Editing an antibody Fv against a Chryseobacterium iron chaperone

The target, an iron chaperone (possibly one domain of it) from an unclassified Chryseobacterium: MGYQMPAFRYRGKPLVYFAGYKKHIGFYPGAEGIRTFETDFKERKYKFSKGAVQFPIHENLPLDLIIKIILFRAQEI

The starting antibody Fv: VH: QVQLVQSGAEVKKPGSSVKVSCKASGGSISRYIVSWVRQAPGQGLEWMGGIIAILGLDNYAQKFQGRVTITADESTSTAYMELSSLRSEDTAVYYCARTVFFNNFGYSYGVWGQGTMVTVSS VL: QSVLTQPPSVSGAPGQRVTISCTGGNSNNLGDFAVHWYQQLPGAAPKLLIYGDDKRPSGVPDRFSGSQSGTSASLAITGLQADDEADYYCQSLSDKDGGVFFGGGTQLTVL

Co-folded model of the target and the binder:
């Protein structure tokens, strides 16, 4: 079982969620959201997996990148 | 600096709906999550849901799914929470609160509205 | 099974130290997720007091501190003052229960 966090929805459908961990913010935009933006994550040295990316707690959140990923995901569904 | 100003107290009958507004002054809601938290008399705080205002993306606690709708109007820097099918146990103070995206911790609520009392009675 | 458990009340004398605990239930929420603390003065909205386990927002005096170990978190208040009489809430995420949860609240009395 994965996390049961309440996803942010677009047109009633789950899209993304966030989780505040002790040393990072977890962002869960789905596998396509991660795969499509992999290069951006590598350039910024973020840790990521198939469905998640981690933003360090001592850095500002990359809000413009987050918005881009969310808009990409919204167009997919 | 930024203040969240909520609409006034409301008295409602069971089965009706209530819509509470939350206006940001001295700041913006666009790049933030605005969340709603309620507190029944003599009770603790209960998260209801929130919205990413610039994108119109909403989320809800499972308890409130189907009864609550959270929206935002960027042009007026105002968020709204509408709770339908009201019952006596929905009598509570309803707060809006803004998370701080620039802090590295999601769901910490750094700015709170003054609260809106909603009383549900027959 | 409770998500976040706090003692219902604590008390202390002026100048003393008190601690308020916040314990995760079976979900182990506090081991993974950040814990935040709020002060709610009588008749007022909650105010963020501690975020990210141990960080203070601007304007919160350093006599308020947070710590976390395992599935338990603590708020410590030193140099206790009459104006510290309030309700205190911890808050975190729960993956088992799916959402944002506050503890039941702790009423602090300054004797």
């Amino acid at each position: 079982m994965g996390y049961q966090m309440p996803a942010f929805r677009y047109r009633g459908k789950p899209l993304v969620y966030f989780a505040g961990y002790k040393k990072h913010i977890g962002f869960y935009p789905g596998a396509e959201g991660i795969r499509t933006f992999e290069t951006d994550f590598k350039e910024r040295k973020y840790k990521f997996s198939k469905g998640a990316v981690q933003f360090p707690i001592h850095e500002n959140l990359p809000l413009d990148l987050i918005i881009k990923i969310i808009l990409f995901r919204a167009q997919e569904i | 600096q930024v203040q969240l100003v909520q609409s006034g107290a409301e008295v409602k009958k069971p089965g009706s709906s209530v819509k509470v507004s939350c206006k940001a002054s001295g700041g913006s809601i666009s790049r933030y999550i605005v969340s709603w938290v309620r507190q029944a008399p003599g009770q603790g705080l209960e998260w209801m849901g929130g919205i990413i205002a610039i994108l119109g993306l909403d989320n809800y606690a499972q308890k409130f799914q189907g009864r609550v709708t959270i929206t935002a109007d960027e042009s007026t820097s105002t968020a709204y929470m509408e709770l339908s099918s009201l019952r006596s146990e929905d009598t509570a103070v309803y707060y809006c609160a803004r998370t701080v995206f620039f802090n590295n911790f999601g769901y910490s609520y750094g700015v709170w509205g003054q609260g809106t009392m909603v009383t549900v009675s027959s | 099974q409770s998500v976040l458990t706090q003692p219902p009340s604590v008390s202390g004398a002026p100048g003393q130290r008190v601690t308020i605990s916040c314990t995760g239930g079976n979900s182990n929420n506090l081991g993974d997720f950040a814990v935040h603390w709020y002060q709610q003065l009588p008749g007022a909205a909650p105010k963020l007091l501690i975020y990210g386990d141990d960080k203070r927002p601007s304007g919160v005096p350093d006599r308020f501190s947070g710590s976390q170990s395992g599935t338990s978190a603590s708020l410590a208040i030193t140099g206790l003052q009459a104006d510290d009489e309030a309700d205190y809430y911890c808050q975190s995420l729960s993956d088992k229960d799916g959402g944002v949860f506050f503890g039941g609240g702790t009423q602090l009395t300054v004797l």

The site combines a stretch from Tyr3 to Tyr10, a strand and loop from Phe18 to Lys22, and hydrophobic residues including Ile57, Leu63 and Ile70. Binder residues carry HC (heavy chain) or LC (light chain), and unlabelled residues are the target's. Numbering is sequential along each chain.

All structures and binding effects here are computed, not measured. Each step is compared with the baseline, the best design so far.

Q: HC D58A + LC F33Q + LC G99N changes a backbone partner of Arg9, a ring against Tyr21 and a glycine near Pro6. What happens to complex formation?

A: It is predicted to be strongly disfavoured. No reliable pose emerges. Lost aromatic packing may contribute, but no edit is isolated.

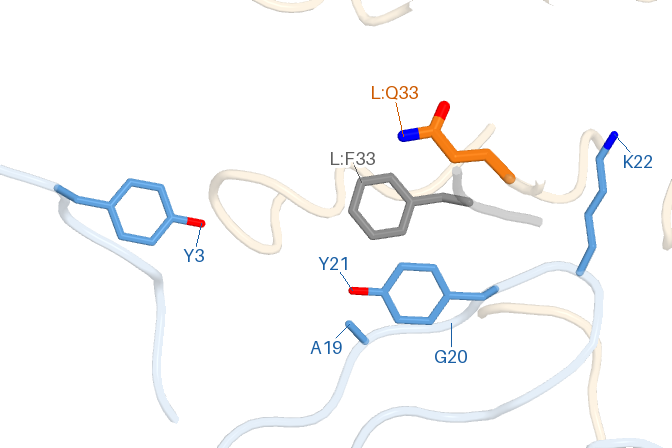
LC F33Q, with the old side chain gray, the new one orange, and target residues including Tyr21 and Lys22 blue. These views use one predicted model apiece and draw its polar contacts as dashes; a bond that most other predictions lack is treated as absent in the text.

Q: HC Arg31 contacts Leu63 and Asp64, HC Asn59 meets Pro6 and Phe8, and LC Gly99 grazes Pro6. Would dropping HC R31L + HC N59E + LC G99N mean missing a better binder?

A: No, predicted binding declines. HC Glu59 keeps only Phe8, and HC Leu31 gives up the Asp64 salt bridge. Either loss could matter.

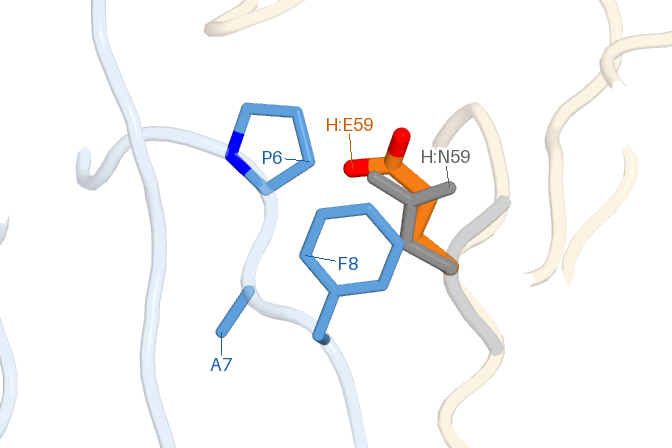
HC N59E beside Pro6, Ala7 and Phe8.

Q: HC I33T + HC D58Q + HC F102N + LC F33R replaces partners of Phe8, Arg9 and Tyr21, plus the unengaged HC Phe102. Gain, loss, or wash?

A: A predicted loss, with the pose uncertain. Three hydrophobic side chains turn polar, which may suit this oily site poorly.

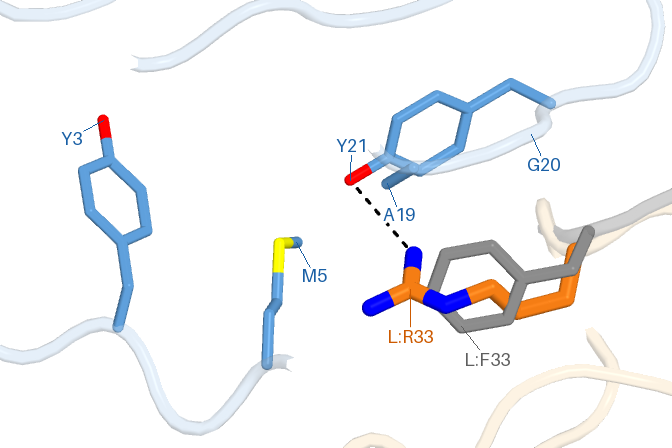
LC F33R with Tyr3, Met5 and Tyr21.

Q: HC R31F + HC F101Y + HC G106L + LC F33N alters partners of Asp64 and Tyr21, and residues skimming Leu61 and Ile25. How does the complex fare?

A: Its formation is predicted to be heavily disfavoured. Without a trustworthy pose, contacts cannot explain why.

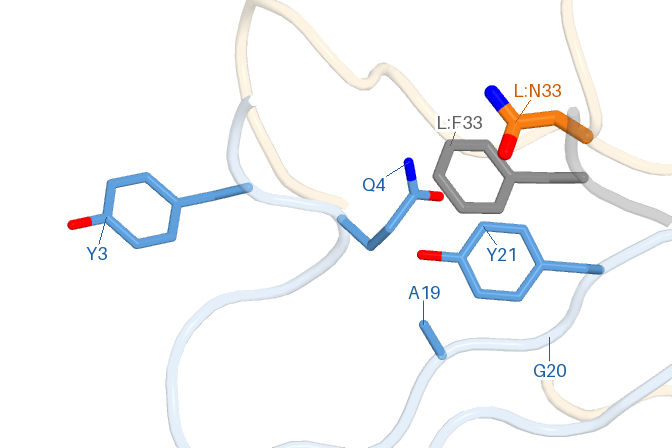
LC F33N with Tyr3, Gly20 and Tyr21.

Q: HC Ile51 has no lasting contact, while LC Asp32 rests against Tyr21. Would skipping HC I51L + LC D32A cost us a better binder?

A: No, modelled binding weakens. LC Ala32 still meets Tyr21 and HC Tyr107 gains Phe8, but HC Trp47 loses Pro6, a possible cause.

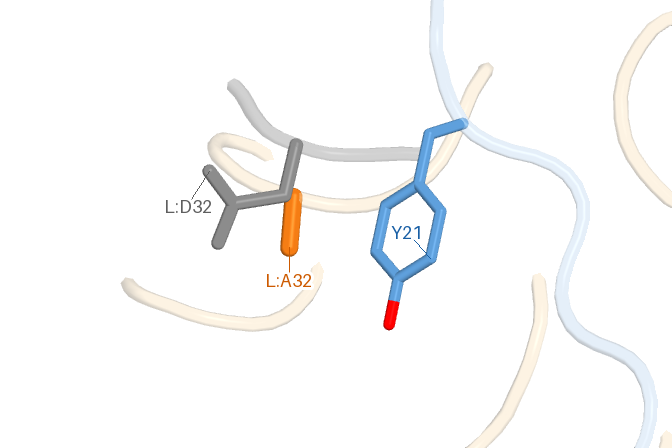
LC D32A beside Tyr21.

Q: HC Leu57 nestles among Phe8, Tyr10, Leu15 and Ile70, while LC Leu30 and LC Asp32 meet Lys22 and Tyr21. Quick check on HC L57F + LC L30G + LC D32L: gain, loss, or wash?

A: A large predicted loss, with no dependable pose. The ring may crowd the leucine's niche, or glycine may loosen the LC loop.

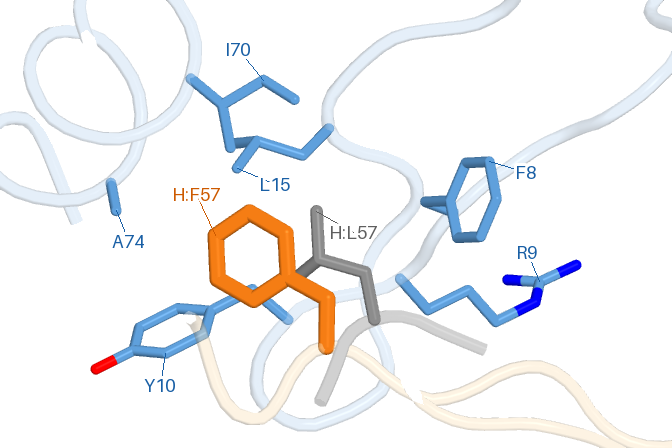
HC L57F among Phe8, Tyr10, Leu15 and Ile70.

Q: HC R31L + HC D58L + HC F105Y changes partners of Asp64, Arg9 and Ile57, respectively. What is the forecast for complex formation?

A: It is predicted to be disfavoured. The pose is unresolved, though leucine cannot keep the Asp64 salt bridge, which may contribute.

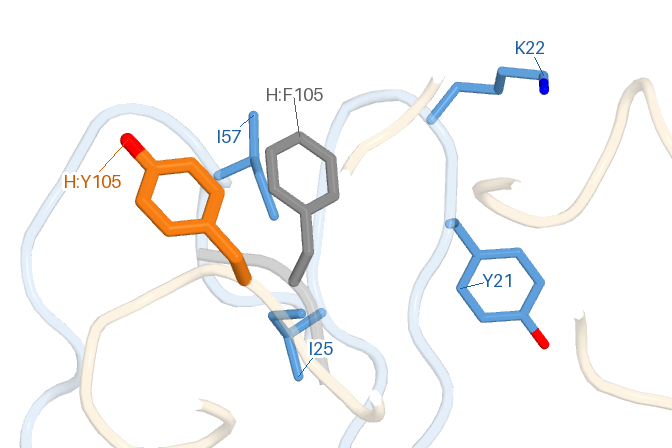
HC F105Y with Ile25 and Ile57.

Q: HC Ile33 touches Phe8, HC Val100 has no steady partner, and LC Ala34 pairs backbones with Gly20. Would omitting HC I33A + HC V100T + LC A34G forfeit an improvement?

A: No, predicted binding falls sharply and no pose is convincing. Reduced packing and a floppier backbone are plausible causes.

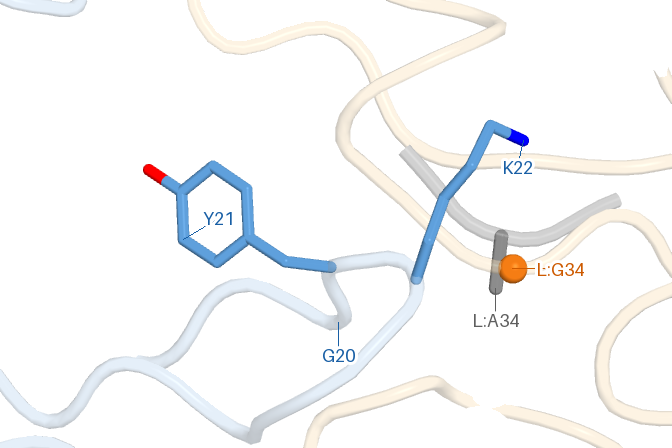
LC A34G laid onto the earlier pose, beside Gly20, Tyr21 and Lys22.

Q: HC D58W + HC F105K replaces the backbone partner of Arg9 and the ring against Ile57. Gain, loss, or wash?

A: A large computed loss. Placement is uncertain, but a charge in hydrophobic surroundings could be costly.

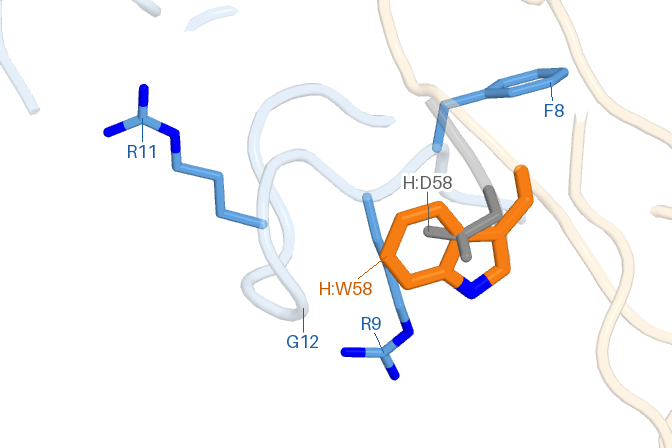
HC D58W with Phe8, Arg9 and Arg11.

Q: HC D58R + LC D32K reverses the charges of aspartates touching Arg9 and Tyr21. How does complex formation respond?

A: It is predicted to be disfavoured. Both contacts survive, so repulsion from Arg9 or Lys22 may be responsible.

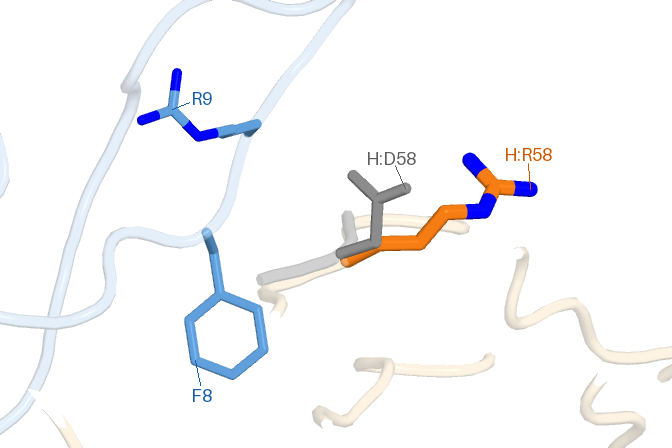
HC D58R beside Phe8 and Arg9.

Q: HC Asn104 and HC Gly106 brush Ile25, and LC Ser94 has no stable contact. Would dropping HC N104F + HC G106V + LC S94W mean missing a better binder?

A: Yes, it is predicted to bind better and becomes the baseline. HC Val106 packs against Phe18 and Ile25, plausibly filling space that glycine leaves empty. The new rings make only glancing contacts, and LC Asp32 trades Tyr21 for a hydrogen bond to Tyr3. No edit can take sole credit.

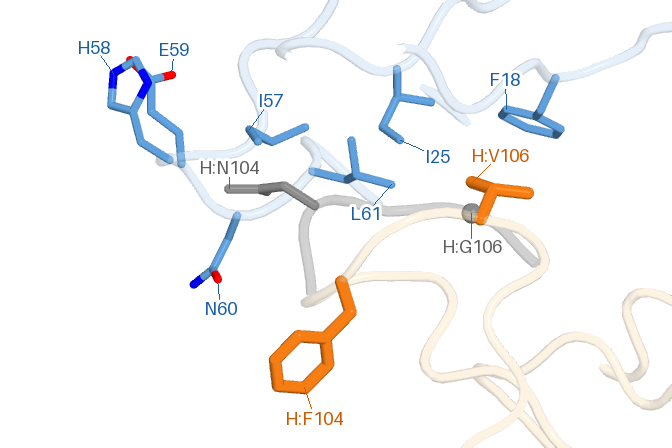
HC G106V + HC N104F with Phe18, Ile25 and Leu61.

Q: HC Phe102 now lies against Leu61 and Leu63, while HC Asn103 grazes Asn60 and LC Gly31 grazes Lys22. Is HC F102Y + HC N103Y + LC G31D a gain, loss, or wash?

A: A predicted loss. All three replacements make only faint contact, and LC Asp53 and LC Gln68 stop packing against Lys22, suggesting a looser fit.

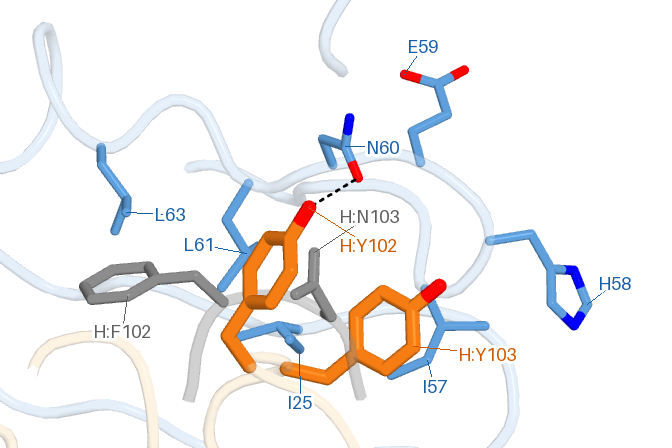
HC F102Y + HC N103Y with Ile57, Asn60, Leu61 and Leu63.

Q: HC L57Y + LC D32G + LC D53F changes the leucine between Phe8 and Ile70, a Tyr3 partner and a salt-bridge partner of Lys22. What happens to complex formation?

A: It is predicted to be strongly disfavoured. The Fv docks differently, with the new residues scarcely engaged, probably because anchors on both chains go at once.

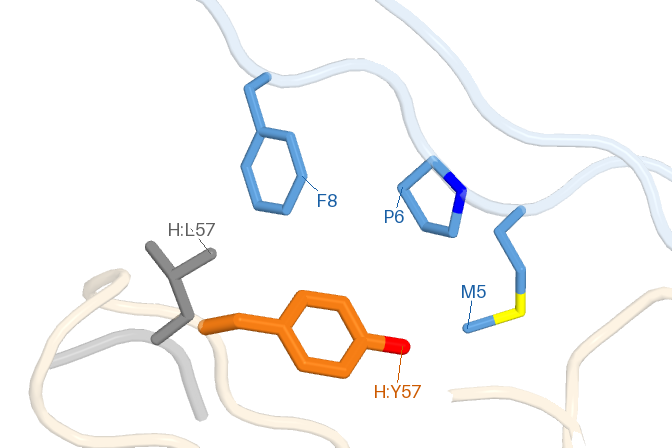
HC L57Y with Met5, Pro6 and Phe8, the old binder laid onto the new pose.

Q: HC Phe102 contacts Leu61 and Leu63, LC Ala34 bonds to Gly20, and LC Gly31 and LC Lys55 skim Lys22 and Ile57. Would skipping HC F102Y + LC G31D + LC A34Y + LC K55E forfeit an improvement?

A: Yes, predicted binding improves greatly, making this the baseline. The pose shifts: LC Tyr34 packs against Lys22 and hydrogen-bonds to its backbone, HC Tyr102 meets Asn60, and HC Leu55 and HC Leu57 gain Ile66 and Val16. Some packing is lost, including HC Ile33 on Phe8. The first two edits also appear in a losing step, so their company seems to matter.

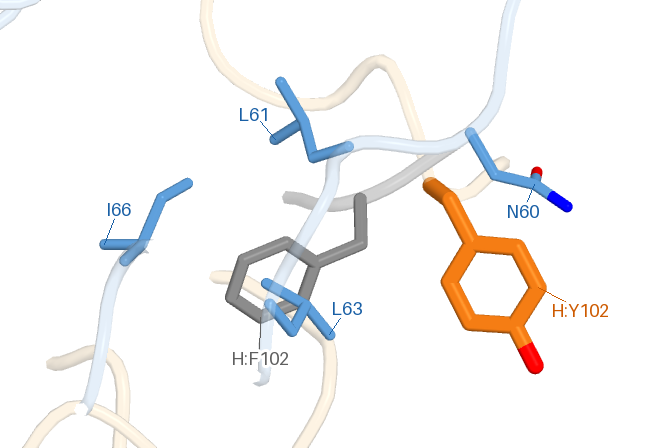
HC F102Y with Asn60, Leu61, Leu63 and Ile66.

Q: HC R31N + HC I52F + HC Y107I + LC Y34L alters a faint Leu63 contact and partners of Phe8, Met5 and Lys22. Gain, loss, or wash?

A: A large predicted loss, without a credible pose. Leucine lacks tyrosine's hydrogen-bonding hydroxyl, one of several possible causes.

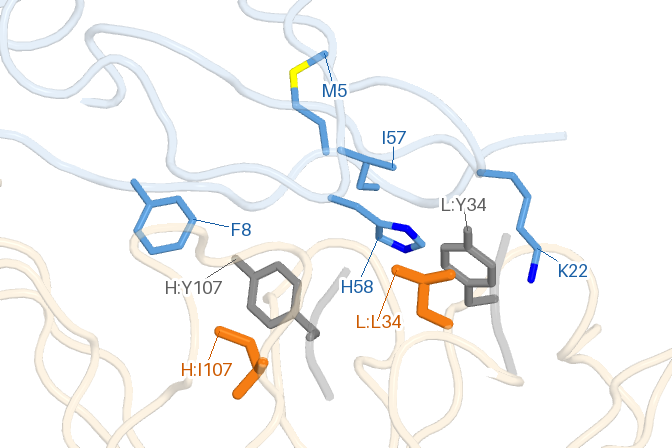
LC Y34L + HC Y107I with Met5, Phe8 and Lys22.

Q: HC D58E + HC F104P + LC D31G + LC Y34D changes partners of Arg9 and Leu61, and two residues at Lys22. How does the complex fare?

A: Its formation is predicted to be disfavoured. HC Glu58 adds packing on Arg9, but HC Pro104 and LC Asp34 hardly reach their partners, and LC Leu30 loses its Lys22 bond. Those losses probably outweigh the gains.

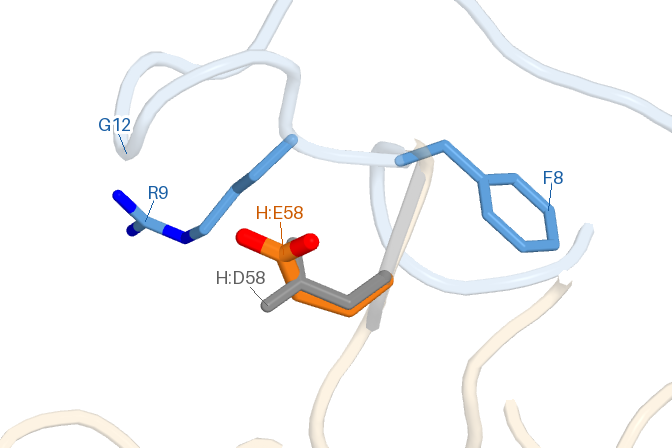
HC D58E with Phe8, Arg9 and Gly12.

Q: HC Asn59 and LC Tyr34 hydrogen-bond to the backbones of Pro6 and Lys22. Would omitting HC N59M + LC Y34I mean missing a better binder?

A: No, modelled binding drops steeply. HC Met59 touches Phe8 and LC Ile34 touches Tyr21, but this packing apparently cannot replace the hydrogen bonds.

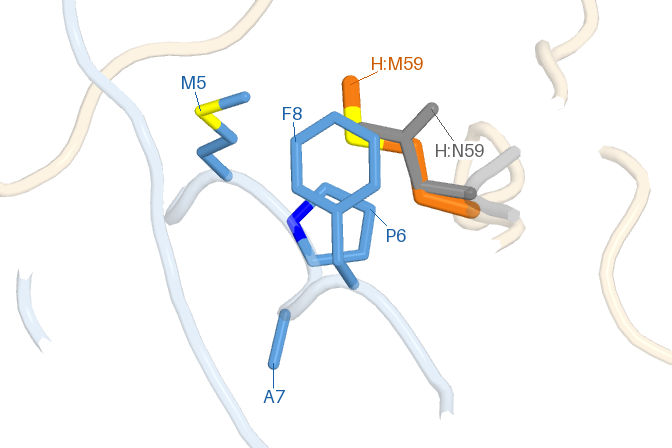
HC N59M with Met5, Pro6 and Phe8.

Q: HC Phe104 leans on Leu61, and LC Asp97 pairs backbones with Tyr3. Quick check on HC F104I + LC D97N: gain, loss, or wash?

A: A predicted gain, and both edits are kept. LC Asn97 retains the bond, while HC Ile104 only grazes Leu61. The edited contacts do not explain the gain, though new packing of HC Asn59 on Pro6 and LC Leu93 on Gly20 may help.

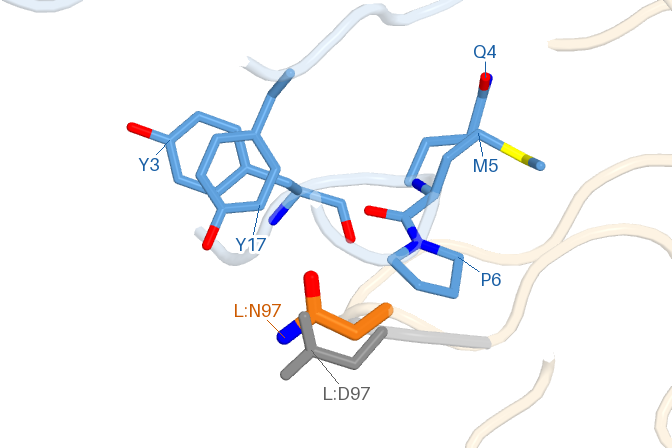
LC D97N with Tyr3, Gln4 and Met5.

The best design carries HC F102Y + HC N104I + HC G106V + LC G31D + LC A34Y + LC K55E + LC S94W + LC D97N. It has a confidently modelled interface and is predicted to bind far better than the start: VH: QVQLVQSGAEVKKPGSSVKVSCKASGGSISRYIVSWVRQAPGQGLEWMGGIIAILGLDNYAQKFQGRVTITADESTSTAYMELSSLRSEDTAVYYCARTVFYNIFVYSYGVWGQGTMVTVSS VL: QSVLTQPPSVSGAPGQRVTISCTGGNSNNLDDFYVHWYQQLPGAAPKLLIYGDDERPSGVPDRFSGSQSGTSASLAITGLQADDEADYYCQSLWDKNGGVFFGGGTQLTVL

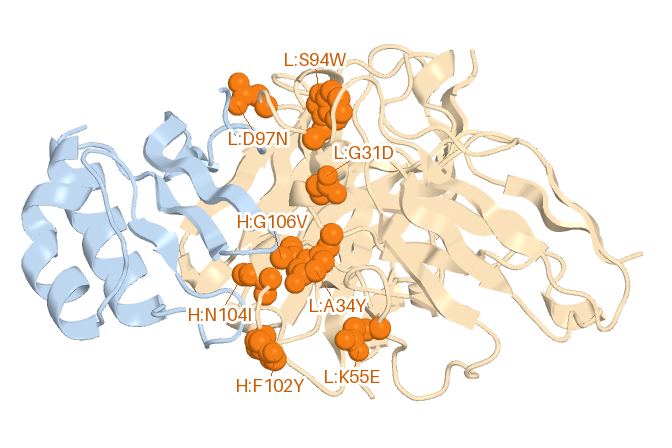
The final complex, with the target pale blue, the binder pale orange and side chains that differ from the start as orange spheres.

The predictions favour a hydrophobic centre edged with hydrogen bonds. Aliphatic HC Ile52, HC Leu55 and HC Leu57 cover Phe8 and the helix around Ile70, while aromatic HC Phe105 reaches Phe8, Phe18, Ile25 and Leu61. At one edge, polar HC Asn59 bonds to Pro6, and HC Asp58 complements Arg9. At the other, aromatic LC Phe33 and LC Tyr34 cover Tyr21 and Lys22, with acidic LC Asp53 pairing with that lysine. The backbones of LC Asn97 and LC Gly99 hold Tyr3 and Gln4.

Since every step combines edits, the warnings are tentative. The predictions argue against rings at HC 57, non-aromatic replacements for LC Phe33 or LC Tyr34, swapping out HC Asn59, and adding positive charge near Arg9 and Lys22.